# Nanobody edits against a SiaC family protein

The target was a SiaC family regulatory phosphoprotein domain-containing protein from Cytophagales.

Target sequence: MENLSIEPSKFSPQVDFDGDTGSLEIKGASFMEHPLEFYDPILAWLDQFAKVPHPKSTLKVHLSYFNSGSSGIIFDIFQLLEEKAAMSPVSIEWHVDPNDEEMLAEGEEFKECFEKLDFNIIQN

Starting nanobody, numbered sequentially along the chain: QVQLQESGGGLVQPGGSLRLSCAASGFTSDIRNMRWYRQAPGEEREFVAFIYDPRGYINYADSVKGRFTISRDNGKNTLYLQMNSLKPEDTAVYFCVALRRGSPYSWGQGTQVTVSS

All structures and changes in binding were predicted, not measured.

## CDR2 and its neighbouring loops

The first variant was Y57Q/L99V. Binder Tyr57 lay against target Phe75, Glu109, Phe110 and Cys113, and binder Leu99 against target Asp76. The variant was predicted to bind far more weakly than the starting design, which remained the template (the best design so far). It could not be placed reliably on the target, so contacts offered no explanation.

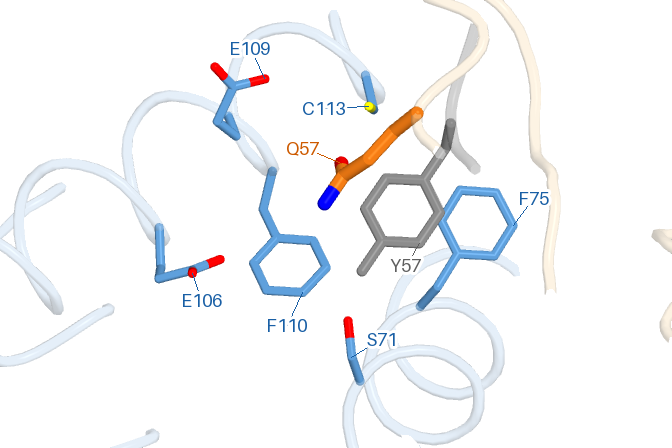
Y57Q near target Phe75, Glu109, Phe110 and Cys113, with the old side chain gray, the new one orange and target residues blue. Dashes in these pictures mark polar contacts in a single prediction; the text goes by what most predictions agree on, which may be fewer bonds.

R35Y replaced a CDR1 arginine that formed a salt bridge with target Asp76. Once it was made, the modelled grip was far looser than the template's. The tyrosine hydrogen-bonded to target Asp76 and the Gly72 backbone, but neutral bonds apparently could not replace the charge pair.

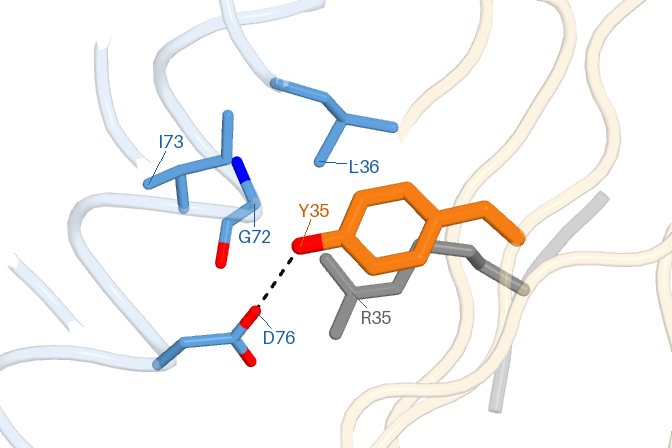
R35Y beside target Gly72 and Asp76.

Y52S/R55K/S103A came next. Binder Tyr52 rested on target Phe75 and Gln79, binder Arg55 engaged target Glu82 and Cys113, and binder Ser103 grazed target Asp47. Predicted recognition improved, and this became the template. Lys55 kept the salt bridge to target Glu82 and the hydrogen bond to the Cys113 backbone, while adding packing against Phe75 and Phe114. Binder Ser52 still touched target Phe75, and binder Ala103 stayed peripheral. The smaller serine may have made room for the lysine, though no edit was isolated.

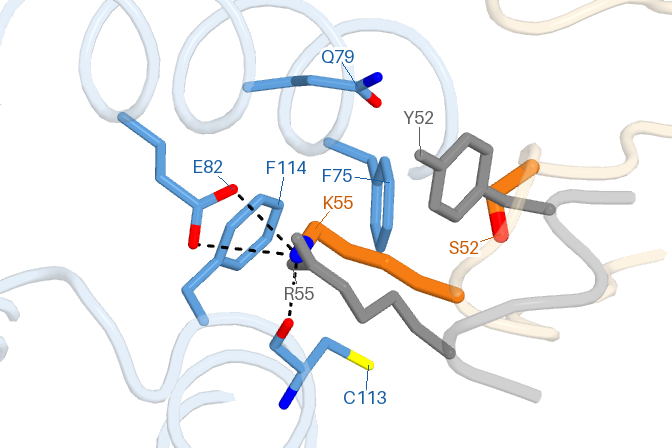
R55K and Y52S among target Phe75, Gln79, Glu82, Cys113 and Phe114.

S52Y/R100D changed that serine on target Phe75, along with binder Arg100, which had no consistent partner. Introducing the pair decreased predicted affinity. The restored tyrosine covered target Phe75, Cys113 and Phe114, while binder Lys55 lost its Phe75 contact. The two side chains may have competed for space, and extra negative charge may also have suited this acidic surface poorly.

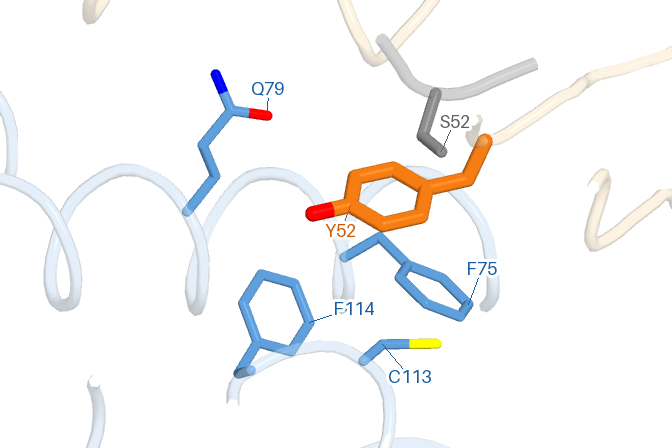
S52Y near target Phe75, Cys113 and Phe114.

P54S altered a CDR2 proline with no lasting target contact. The variant was predicted to bind more strongly and became the template. Ser54 only brushed target Phe75 and Gln79, but binder Arg32 and Asp53 both gained hydrogen bonds to that glutamine. Releasing proline's backbone constraint probably let the loop settle better.

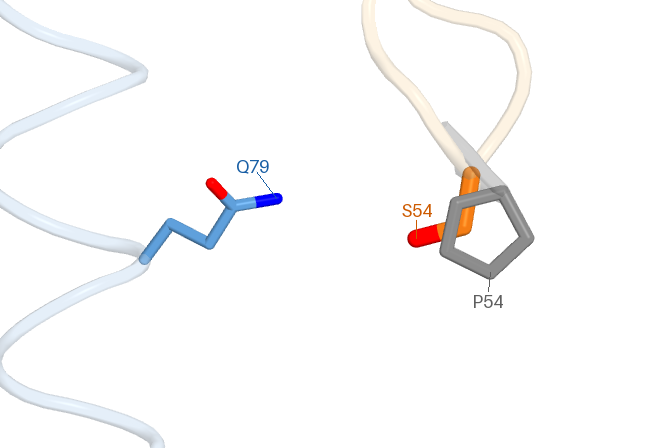
P54S beside target Gln79.

## The centre, around target Phe75 and Asp76

R35D reversed the charge of the arginine that paired with target Asp76 and now also touched Leu36. With this edit, the binder was expected to hold on far more loosely. Asp35 found no stable partner. As with tyrosine here, the lost salt bridge was the likely cause, perhaps compounded by repulsion.

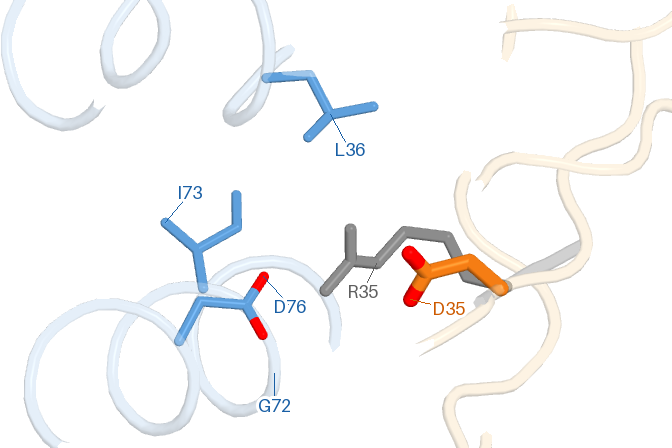
R35D near target Leu36 and Asp76.

N33K replaced an asparagine that touched target Phe75 and hydrogen-bonded to Asp76 and Gln79. Predicted recognition deteriorated sharply. No dependable binding arrangement emerged, so it is only a guess that lysine was too long for a site suited to a compact amide.

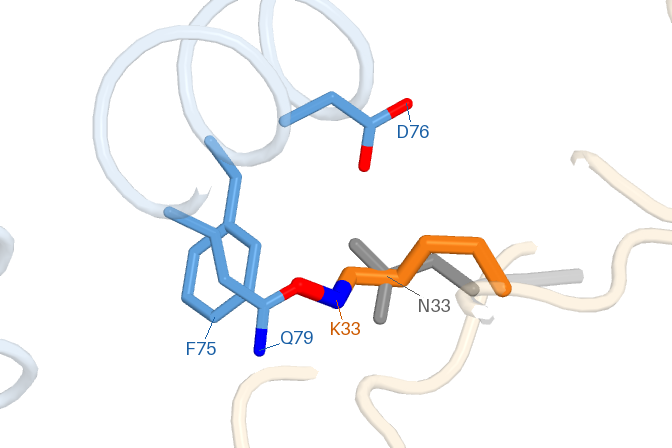
N33K with target Phe75, Asp76 and Gln79.

F50R/L99G changed binder Phe50, which lay over target Gly72 and Phe75, and binder Leu99, next to target Asp76. Introducing both greatly decreased computed affinity. The complex was too uncertain to read contacts from, although losing two hydrophobic side chains plausibly disrupted central packing.

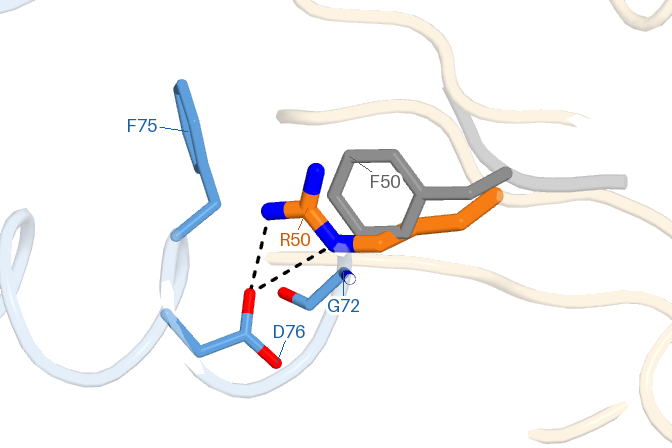
F50R near target Gly72, Phe75 and Asp76.

Y57F removed the hydroxyl from the ring lying against target Phe75, Glu109, Phe110 and Cys113. Predicted binding was on par with the template, which kept its tyrosine. Phe57 retained only target Phe75 and Phe110, and binder Asn59 lost a hydrogen bond to target Ser71. Aromatic packing therefore seemed to matter more than the hydroxyl.

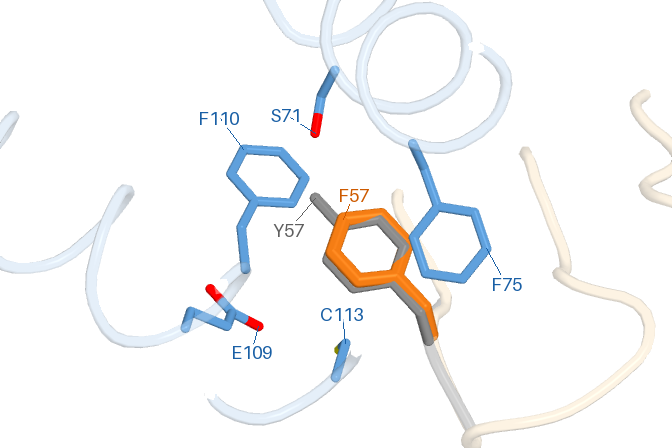
Y57F among target Ser71, Phe75, Glu109, Phe110 and Cys113.

## CDR3 and the other loops along the target helices

In N33L/Y105L, one edit replaced the asparagine bonded to target Asp76 and Gln79. The other replaced binder Tyr105, which leaned on target Leu36 and Leu43 and hydrogen-bonded to Asp76. Once both were made, the modelled grip was far looser. Leu33 packed against target Phe75 and Asp76, while binder Leu105 reached only target Leu36. Leucine side chains cannot hydrogen-bond, so the aspartate was probably left short of polar partners.

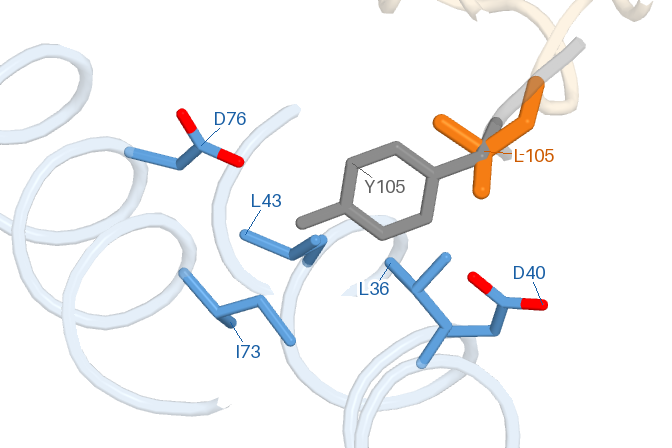
Y105L near target Leu36, Leu43 and Asp76.

R32N/D53W/Y105L combined the same tyrosine edit with changes to binder Arg32 and Asp53. Both hydrogen-bonded to target Gln79, and the arginine also paired with target Glu83. Recognition was predicted to deteriorate. Asn32 merely grazed target Gln79, the tryptophan made no lasting contact, and the leucine again reached only target Leu36. Binder Arg101 gained a salt bridge to target Asp47, apparently too little to offset the lost polar contacts.

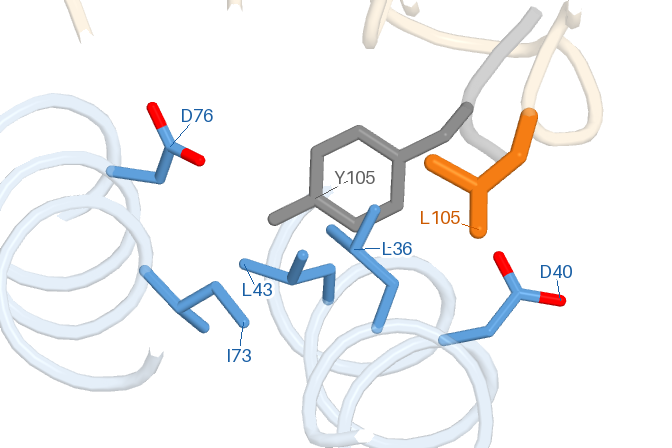
Y105L with target Leu36, Asp40, Leu43, Ile73 and Asp76.

L99I/R101D/Y105F edited the leucine and tyrosine contacting target Asp76, plus binder Arg101, which formed a salt bridge with target Glu83. Together they lowered predicted affinity greatly. The isoleucine scarcely reached target Asp76, the phenylalanine had no steady partner, and binder Asp101 sat near target Asp47 and Glu83. Charge repulsion and lost contacts could both have contributed.

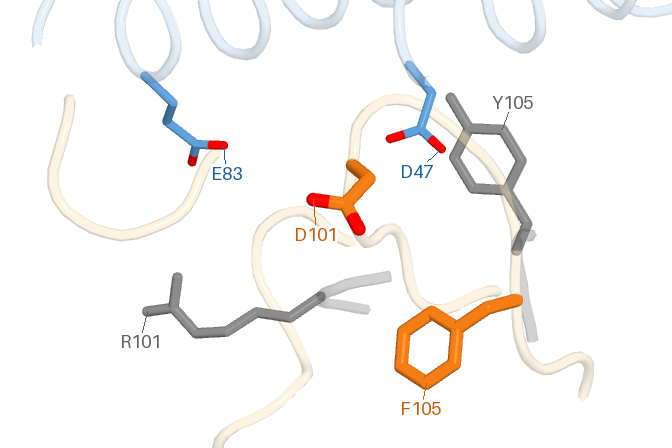
Y105F and R101D with target Asp47 and Glu83, the old binder laid onto the new pose.

## The interface edges

S54W/K55I/Y57I reworked CDR2. Binder Ser54 skimmed target Phe75 and Gln79, while binder Lys55 and Tyr57 covered the patch around target Phe75, Phe110, Cys113 and Phe114, the lysine also pairing with Glu82. The variant was expected to bind far more weakly. The tryptophan made only glancing contact, and neither isoleucine reached target Glu82, Phe110 or Phe114. Hydrophobicity alone seemed a poor substitute for reach, charge and a flat ring.

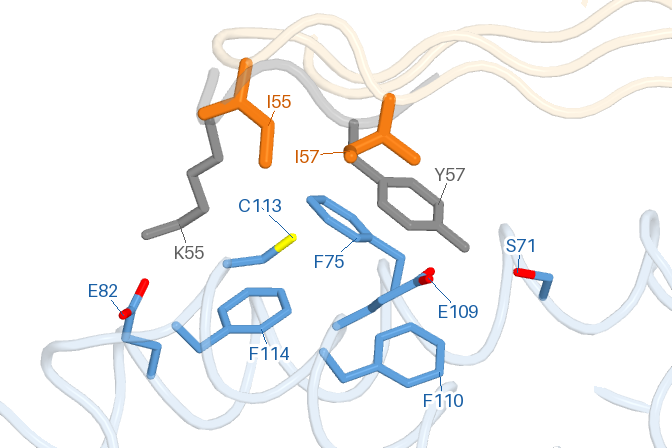
Y57I and K55I near target Phe75, Glu82, Phe110, Cys113 and Phe114.

G102S/P104L changed binder Gly102, whose backbone hydrogen-bonded to target Asp47, and binder Pro104, which brushed target Asp40. With both made, the predicted grip tightened, and the pair was carried forward. The serine only grazed target Asp47 and the leucine had no consistent partner. Binder Ala103 gained packing against target Asp47, while binder Arg101 lost its salt bridge. These contacts did not clearly explain the gain, which may have come from loop shape.

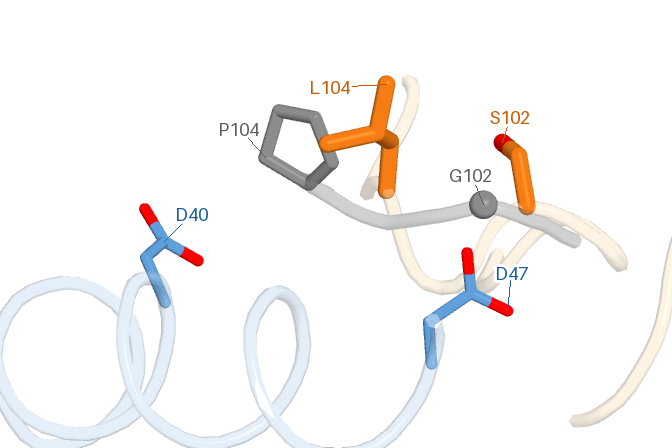
G102S and P104L near target Asp40 and Asp47.

## The patch at target Gly72 and Phe75

F50L/D53T/S102G altered the ring over target Gly72 and Phe75, the aspartate bonded to target Gln79, and the serine beside target Asp47. Computed recognition deteriorated steeply. Leu50 kept only target Gly72, the threonine lost the hydrogen bond, and the glycine made only marginal contacts. The packing and polar losses probably added up.

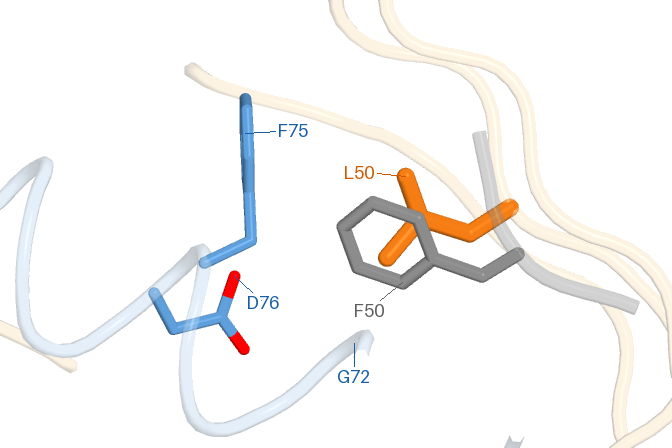
F50L beside target Gly72, Phe75 and Asp76.

F50I changed only that ring over target Gly72 and Phe75. Introducing it decreased predicted affinity. Like leucine, isoleucine kept target Gly72 but missed Phe75, and binder Asn33 and Asp53 lost their hydrogen bonds to target Gln79. The ring probably both spanned the patch and helped seat the nearby loops.

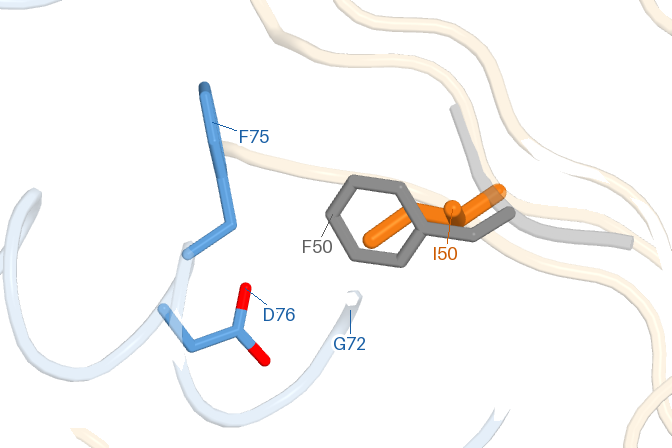
F50I beside target Gly72, Phe75 and Asp76.

## The whole interface

The best design was Y52S/P54S/R55K/G102S/S103A/P104L, predicted to bind far better than the start, with a confidently modelled interface.

Final sequence: QVQLQESGGGLVQPGGSLRLSCAASGFTSDIRNMRWYRQAPGEEREFVAFISDSKGYINYADSVKGRFTISRDNGKNTLYLQMNSLKPEDTAVYFCVALRRSALYSWGQGTQVTVSS

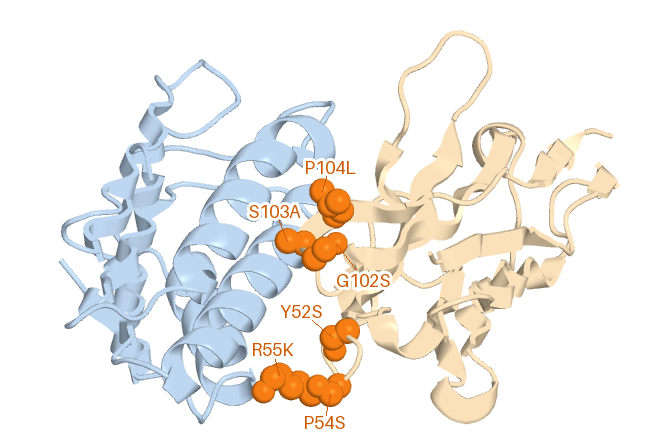
The final complex, with the target pale blue, the binder pale orange and side chains that differ from the start as orange spheres.

The predictions favored surrounding target Asp76 with polar partners from the binder: a positive Arg35, a compact Asn33 and probably Tyr105, which was only ever edited in combination. They also favored aromatic rings at binder positions 50 and 57 against target Phe75, with tyrosine or phenylalanine serving at 57. Further out, the best design paired binder Lys55 and Arg32 with target Glu82 and Glu83 respectively, and hydrogen-bonded binder Asp53 to target Gln79. Small serines at binder positions 52 and 54 appeared to help these contacts form.

The changes to avoid, by these predictions, were removing the charge at binder position 35, putting lysine at 33 and trading the ring at 50 for an aliphatic side chain. Combined edits also argued, less directly, against losing the ring at 57 or placing acidic residues in CDR3 near this already acidic surface.